Scientist: The target is a 4'-phosphopantetheinyl transferase domain-containing protein from Actinomycetes.

Its sequence is: MEPTAVDVRWHLGRTADEALADHARTVAGPDPSAAVAVGRLCPQCGSAAHGRPWVEVRDGYAARRLEVSLARSGPHVVTAVAGHPVGVDVEGVAAVEGGWDPALVLAPGERADSPLERARAWTRKEAVLKARGTGLATPMSTLVLAEVDWEDLPAPDGYVAALSTGAVATRISPAGRAAPSAAATRRTARPGPRR

The starting minibinder is: MKEYTRAEAKQLAMKIYVSLFPEYASKVNDEEQYKKDAKLVIKLLKKNGIESEYLERTNEAPETEEEKEELMKLIKKFLSKFW

Modelled complex:
């Protein structure tokens, strides 16, 4: 995989960990004997029973770690694989709206006036936090979207999705969207079911 | 209790978690709603397999600083399931 590319895939009917393992195998290359291991590690307590996903690929005599992220909402699972830190999130618009609290999510100066804008603010910030690995308990109101790398992804009807490298944006976008600082903007994903 | 979607559960837990930081406590001005939401979070933690001696002893909103610190730790553990 190219160092600057992010490979994004959508899945149905799979657990998130199964989907991530399958995605990682397709990125690992043509060796059908390549071993893929998937696990979790909590940055808060060190448990392997929950937390940040990790992937390791043994390809013959080499072992390498892939940078990965996953998210699930409703029937949808999205996975991302990259050569650099990455975070992905998907959320239902109605679900975000039902619990929306601007003091929880928005930094000073940010606005989200429609259900769609609110869901996008949530998913963008979730993706950033996942990419940074700092824990989902970090208050979202301390993140300024204009100052960090993120982009919206195509998502199923009624959902929004976002991708981030977690990097600080190196330039300010006039539309209030962070510009990618490392050209991590490829959307080579095939949205839709993969089984 | 009401069935919460993953998003609703995250949002409710995050709301209570943030309200337990000293610098944000004054921003939760409706004390009765806070107590209701904290009870709901405690139920969500139990339903989602978060176990502790503290949760075994209570269904009520935390009152002491020790209780608040414990609930913050448990909420962080719960939220880590949403990676």
């Amino acid at each position: 995989m190219e160092p600057t590319a992010v490979d994004v895939r959508w899945h149905l009917g799979r657990t998130a960990d199964e989907a991530l393992a399958d995605h990682a195998r397709t990125v690992a290359g043509p060796d059908p004997s390549a071993a893929v291991a998937v696990g979790r590690l909590c940055p808060q307590c060190g448990s392997a029973a929950h937390g940040r996903p990790w992937v390791e690929v043994r390809d013959g005599y080499a072992a390498r770690r892939l940078e990965v992220s996953l998210a699930r909402s409703g029937p949808h699972v999205v996975t991302a694989v990259a050569g650099h830190p990455v975070g992905v999130d998907v959320e239902g618009v109605a679900a975000v709206e039902g619990g929306w609290d601007p003091a929880l999510v928005l930094a000073p100066g940010e606005r989200a006036d429609s259900p769609l804008e609110r869901a996008r603010a949530w998913t963008r910030k979730e993706a950033v936090l996942k990419a940074r690995g700092t824990g989902l308990a970090t208050p979202m109101s301390t993140l300024v979207l204009a100052e960090v790398d993120w982009e919206d992804l195509p998502a199923p009807d009624g959902y929004v999705a976002a991708l981030s490298t977690g990097a600080v944006a190196t330039r300010i976008s006039p539309a209030g969207r962070a510009a990618p600082s490392a050209a991590a903007t490829r959307r080579t994903a095939r949205p839709g079911p993969r089984r | 209790m009401k069935e919460y979607t993953r998003a609703e559960a995250k949002q409710l837990a995050m709301k209570i978690y943030v309200s337990l930081f000293p610098e944000y406590a004054s921003k939760v001005n409706d004390e009765e709603q806070y107590k209701k939401d904290a009870k709901l979070v405690i139920k969500l933690l139990k339903k989602n397999g978060i176990e502790s001696e503290y949760l075994e002893r209570t269904n009520e909103a935390p009152e002491t600083e020790e209780e608040k610190e414990e609930l913050m730790k448990l909420i962080k553990k719960f939220l880590s399931k949403f990676w």

Colleague: None of these binders has been made or tested; structures and outcomes alike are predictions.

Scientist: Assuming the binder mutant E8Y/L79I/W83Q were built, would it beat the starting design?

Colleague: Probably not; it is predicted to fall far short. In the starting binder, the terminal W83 rests against target G51, R52, K130, G133 and G135, while E8 and L79 only graze the surface. The mutant cannot be placed reliably on the target. Trading that broad ring for a small polar amide is the likeliest cause, though three residues change together.

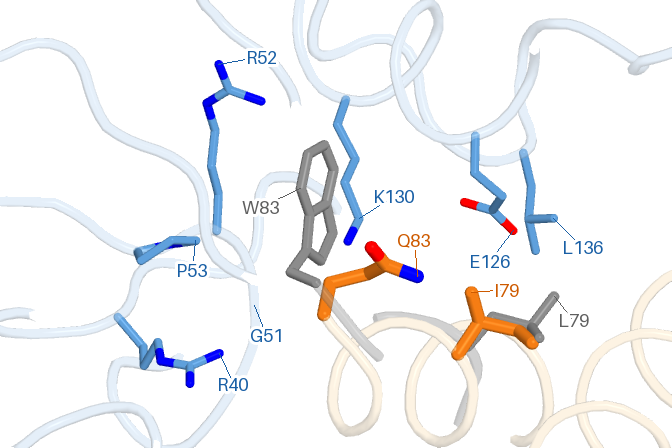
W83Q and L79I near target G51, R52, K130 and L136, with old side chains gray, new ones orange and target residues blue. Throughout, dashed lines are the polar contacts of just the one model drawn; the description keeps to bonds found in a majority of the models.

Scientist: How does K10S/Y17F/F82Y affect the thermodynamic favorability of binding?

Colleague: It is predicted to go down. Binder K10, in helix 1, forms salt bridges with target E91 and E126 and lies against W122. Serine loses both bridges and hardly reaches W122. Binder F17 also touches target A137 less than tyrosine does, while position 82 stays marginal.

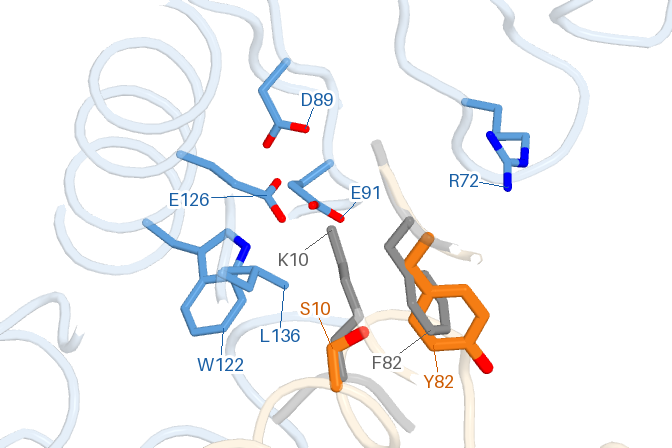
K10S and F82Y beside target R72, E91, W122 and E126.

Scientist: Which way does K10F/F21M shift affinity?

Colleague: Upward, by prediction, so this becomes the running best. Binder F10 gives up the salt bridges but fits against target W122, E126, L136 and M140. In the loop after helix 1, M21 keeps the contact with target P139. I infer that nonpolar packing at position 10 can repay the lost charge pairs, although neither mutation is isolated.

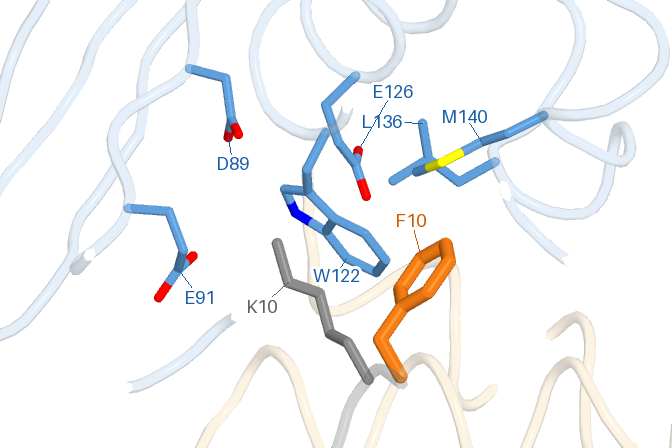
K10F among target E91, W122, E126, L136 and M140.

Scientist: Is E31P/K76L/W83Y expected to increase affinity?

Colleague: No; a decrease is expected. Binder Y83 gains target P43 but loses G133 and G135, and its backbone hydrogen bond moves from target R72 to R40. In helix 4, L76 keeps target Q44 but drops A137. Binder position 31 makes no lasting contact either way, though proline could disturb helix 2.

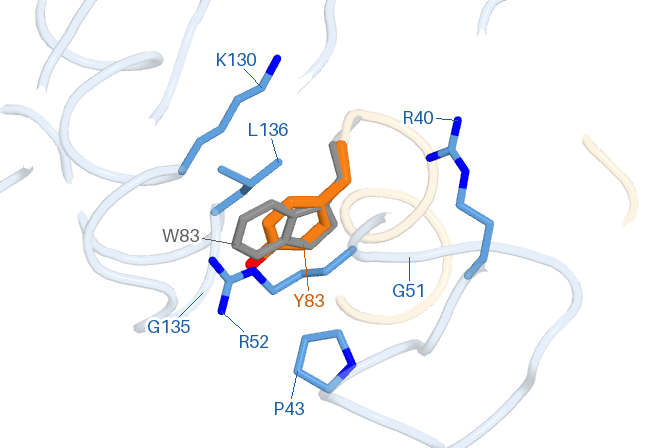
W83Y beside target R40, P43, G51, R52 and K130.

Scientist: With R6Q/M14A/K76L, would you call the binder stronger or weaker?

Colleague: Weaker, as modelled. In helix 1, Q6 loses arginine's contact with target R72, and A14 touches target L104 where methionine touches A137. Binder L76 keeps lysine's partners. A salt bridge appears between binder K15 and target D101, but two hydrogen bonds elsewhere disappear. The shorter side chains at 6 and 14 may seat the helix less well.

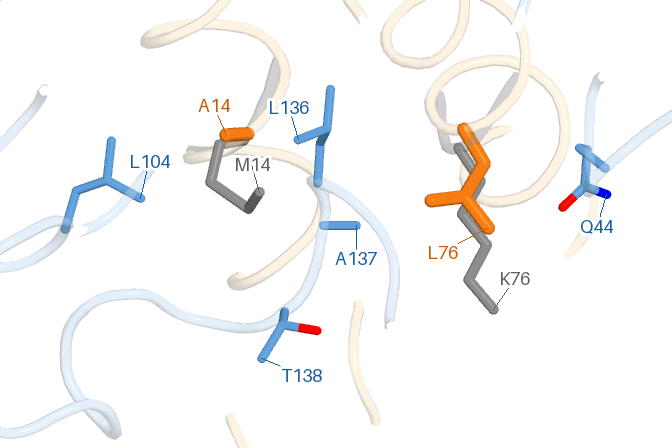
K76L and M14A with target Q44, L104, L136 and A137.

Scientist: True or false: compared with the running best, M14D/K15M/M21V changes binding very little.

Colleague: False; predicted binding deteriorates sharply, and no dependable bound arrangement emerges. Beforehand, binder M14 meets target A137, M21 meets target P139, and K15 brushes target L104. Burying aspartate's charge against this nonpolar surface would plausibly be costly, and valine may be too short for position 21.

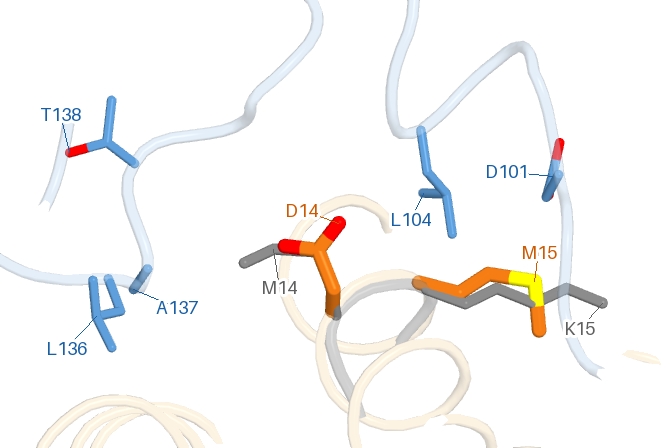
M14D and K15M, laid onto the earlier design's pose, near target D101, L104 and A137.

Scientist: If M14A/Y24M/K77E were built, would it outdo the running best?

Colleague: Probably not; it is computed to bind less well. Binder A14 again swaps target A137 for L104. The loop residue M24 loses tyrosine's faint touch on target T142. In helix 4, K77 lies against target C45 and H50, whereas glutamate only skims H50. Both M14A mutants fall short, which suggests that position needs bulk.

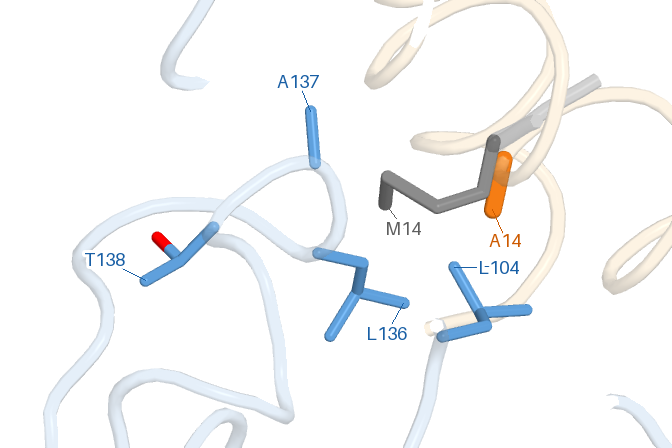
M14A beside target L104, L136, A137 and T138.

Scientist: What does R6V/K15E do to the favorability of binding?

Colleague: It drops steeply in the prediction, leaving no trustworthy placement. Binder R6 leans on target R72 despite their like charges, and valine has much less reach. Binder K15 scarcely contacts target L104, but glutamate there might be repelled by the target's nearby D101.

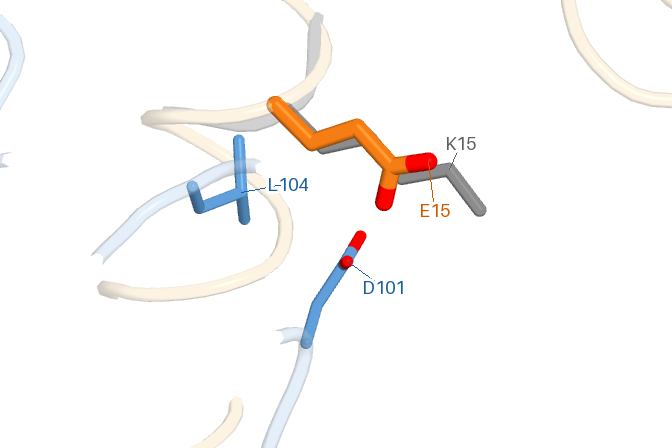
K15E, laid onto the earlier design's pose, near target D101 and L104.

Scientist: Predict the direction in which R6L/E8Q/K77A shifts affinity.

Colleague: Downward; modelled affinity falls a long way. The mutations replace the binder's R6 at target R72, its E8 at target G98, and its K77 at target C45 and H50. The mutant's position is too uncertain for new contacts to explain the drop, though replacing R6 is again a suspect.

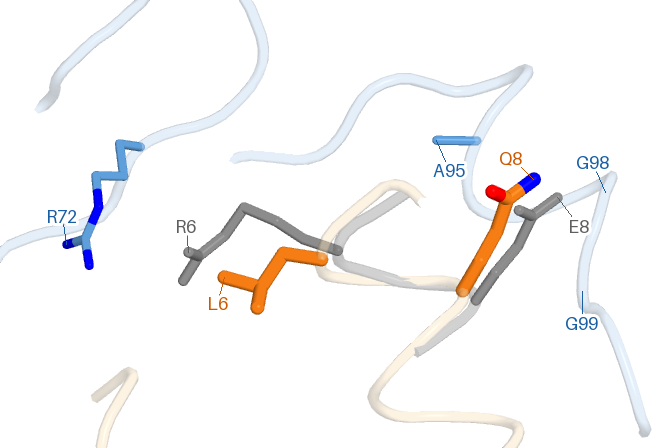
E8Q and R6L with target R72, A95, G98 and G99.

Scientist: Should we expect Q11Y/M21V/W83Y to raise affinity?

Colleague: No; a large decrease is expected. In helix 1, Y11 spreads across target V96, G99, W100, V105 and W122, but loses glutamine's hydrogen bond to the backbone of target D101. Binder V21 lets go of target P139, and Y83 loses target G133 while hydrogen bonding to the G135 backbone. Wider contact at one position does not guarantee a better fit overall.

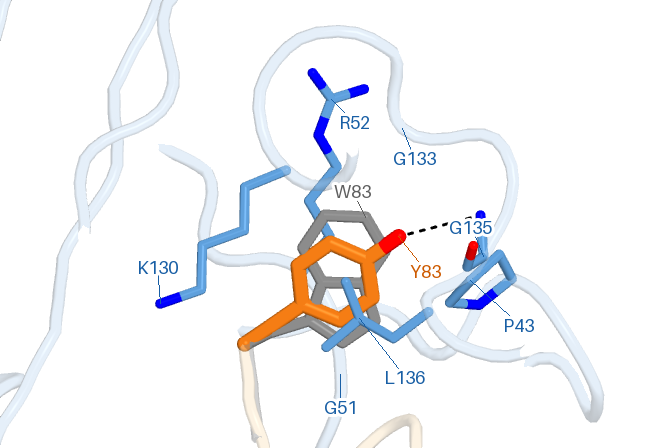
W83Y among target P43, G51, R52, K130, G133 and G135.

Scientist: Would A7S/S80A/W83F make a stronger or weaker binder?

Colleague: Weaker, according to the prediction. Binder S7, in helix 1, gains a hydrogen bond to target E91 but loses alanine's contact with V96. Binder A80 keeps the bond to target G51, which runs between backbones. Binder F83, like tyrosine, picks up target P43 and stops packing against G133 and G135. A single ring seems too small to span this patch.

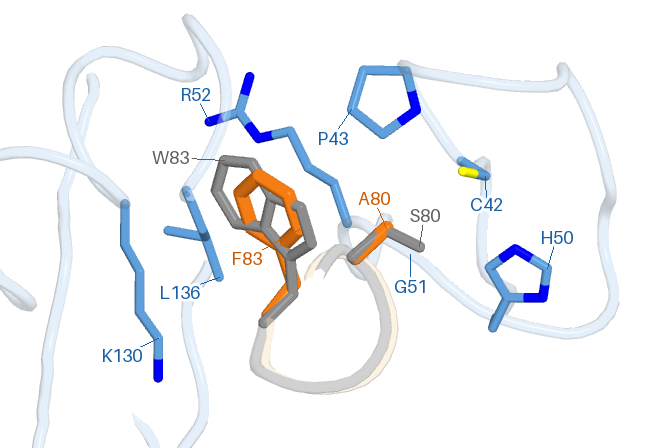
W83F and S80A near target P43, H50, G51, R52 and K130.

Scientist: True or false: E8H/F10M/K76L leaves binding much as it is.

Colleague: False; predicted binding improves, and all three mutations carry forward. In helix 1, H8 extends glutamate's contact with target G98 to G99. Binder M10 keeps only target W122 of phenylalanine's partners, and L76 retains target Q44 and A137. Binder T5 and R6 gain hydrogen bonds to the backbones of target A95 and R72, respectively. Flexible methionine may let the helix settle differently, but the credit belongs to the set.

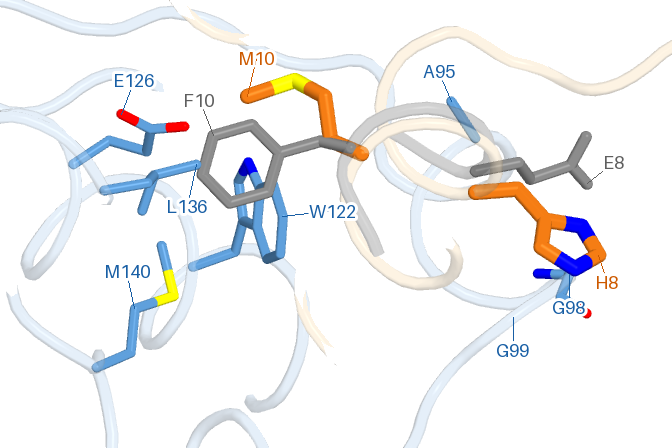
F10M and E8H beside target G98, G99, W122 and E126.

Scientist: Assuming Y24M/V28F/K77E were built, would it beat the running best?

Colleague: Most likely, yes; it is predicted to bind better and takes over. Binder V28 has no stable contact, whereas F28 reaches from its loop to target A103 and L104. Binder M24 settles against target P139 and T142, where tyrosine only grazes T142. Binder E77 loosens the contact with target H50. Since Y24M/K77E falls short alongside M14A, the new nonpolar packing by F28 is an appealing explanation, but the backgrounds differ too.

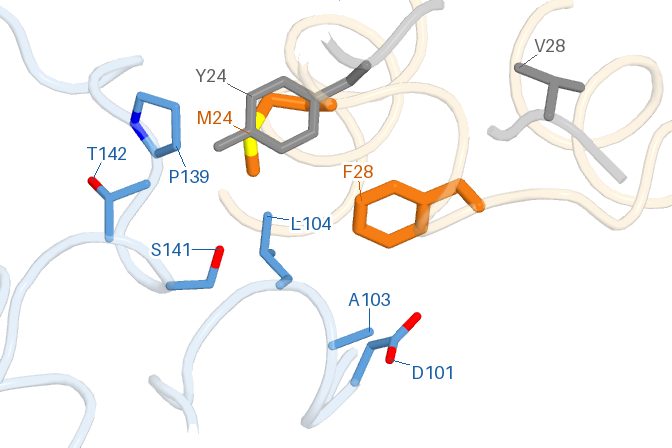
Y24M and V28F with target A103, L104, P139 and T142.

Scientist: How is the favorability of binding affected by Y17I/E77Q?

Colleague: It is computed to go down. Binder I17 still touches target A137, and Q77 remains at the fringe, near target Q44 and H50. However, binder M24 loses target P139 and T142. Perhaps tyrosine at 17 helps hold the following loop in place.

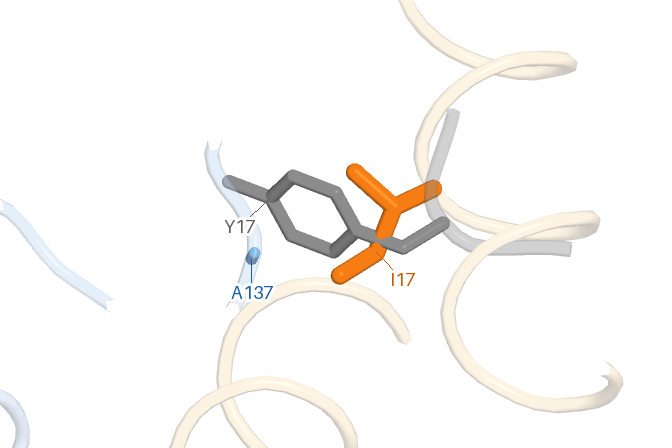
Y17I next to target A137.

Scientist: In which direction does K15R/V18F/L79M move affinity?

Colleague: Neither; predicted affinity is about the same, so the running best stands. Binder R15 preserves lysine's salt bridge to target D101 and its contact with L104. In helix 1, F18 adds target A137 to P139, while M79 in helix 4 keeps target L136 but loses A137. Binder Y17 and M21 lose their contacts, and binder R6 gains a salt bridge to target E126. The gains and losses appear to cancel.

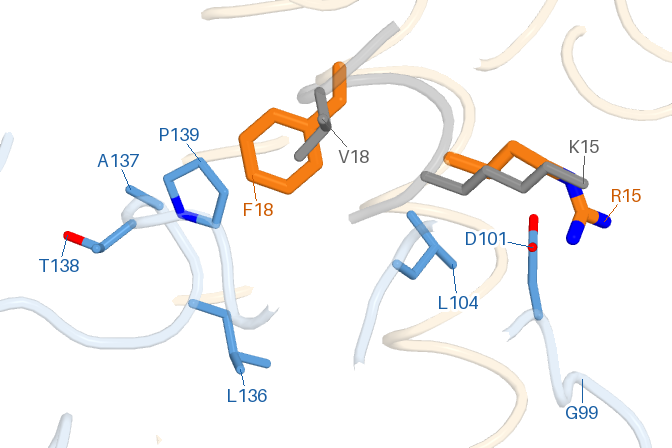
V18F and K15R near target D101, L104, A137 and P139.

Scientist: Is Y17W/F82G expected to increase affinity?

Colleague: No; a large decrease is expected. Binder W17 keeps target A137 and adds P139, although binder M24 loses P139. Binder F82 only brushes target R72, K130 and L136, and glycine still brushes K130. These contacts hardly explain so large a drop. Glycine may loosen the end of helix 4, just before W83.

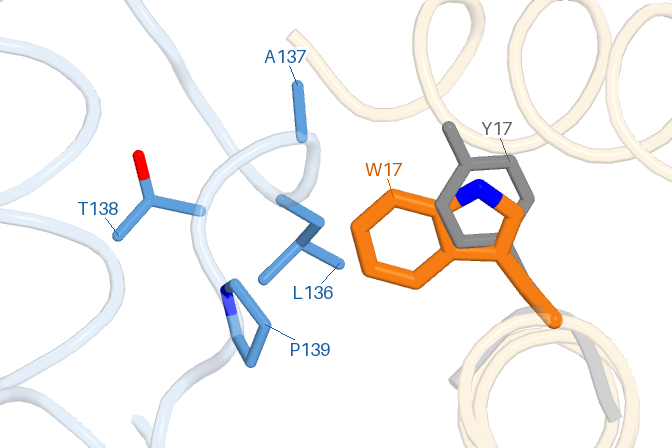
Y17W beside target L136, A137, T138 and P139.

Scientist: If M14R/K15E/F82V were made, would the binder be stronger or weaker?

Colleague: Far weaker, by prediction, with no credible bound structure. In the running best, M14 nestles among target L104, W122 and M140, K15 pairs with target D101, and F82 makes only glancing contact. Arginine would put charge into a greasy patch, and glutamate would set acid against acid. Either could contribute, as could valine's poor fit in a helix.

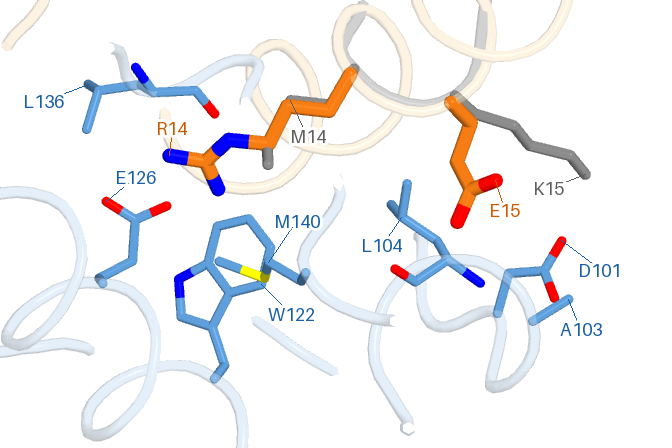
M14R and K15E, laid onto the earlier design's pose, among target D101, L104, W122 and M140.

Scientist: Which design comes out best overall?

Colleague: The one carrying E8H/K10M/F21M/Y24M/V28F/K76L/K77E relative to the start. It is predicted to bind far better than the starting design, and its interface is modelled with confidence.

Its sequence is: MKEYTRAHAMQLAMKIYVSLMPEMASKFNDEEQYKKDAKLVIKLLKKNGIESEYLERTNEAPETEEEKEELMKLILEFLSKFW

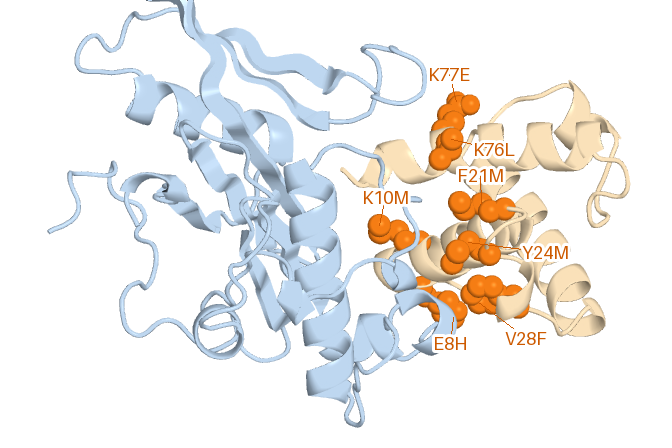
The whole final complex, with the target pale blue, the binder pale orange and side chains that differ from the start as orange spheres.

Scientist: What does this target want from a binder?

Colleague: The predictions favor a largely nonpolar face on helix 1, though every mutant changes several residues, so single positions are judged by inference. That face has a small A7 against target E91, A95 and V96, methionine or phenylalanine at 10 against target W122, and M14 among target L104, W122 and M140. Polar residues border it. Binder T5, R6 and H8 hydrogen bond to the target backbone at A95, R72 and G98, respectively, and binder Q11 does so at V96 and W100. Lysine or arginine at 15 pairs with target D101.

Further along, they favor Y17 on target A137, long flexible methionines at 21 and 24 around target P139, and an aromatic F28 on target A103 and L104. At the binder's other end, L79 covers target L136 and A137, and S80 hydrogen bonds to target H50 and G51. Tryptophan is preferred at 83, where its broad ring spans target G51, R52, K130, G133 and G135.

The predictions argue against a smaller residue at binder position 83, alanine or a charge at 14, an acid at 15, serine at 10 and valine at 21. They also favor keeping R6, Y17 and F82: their contacts look modest, yet every mutant that replaces one of them is predicted to bind less well.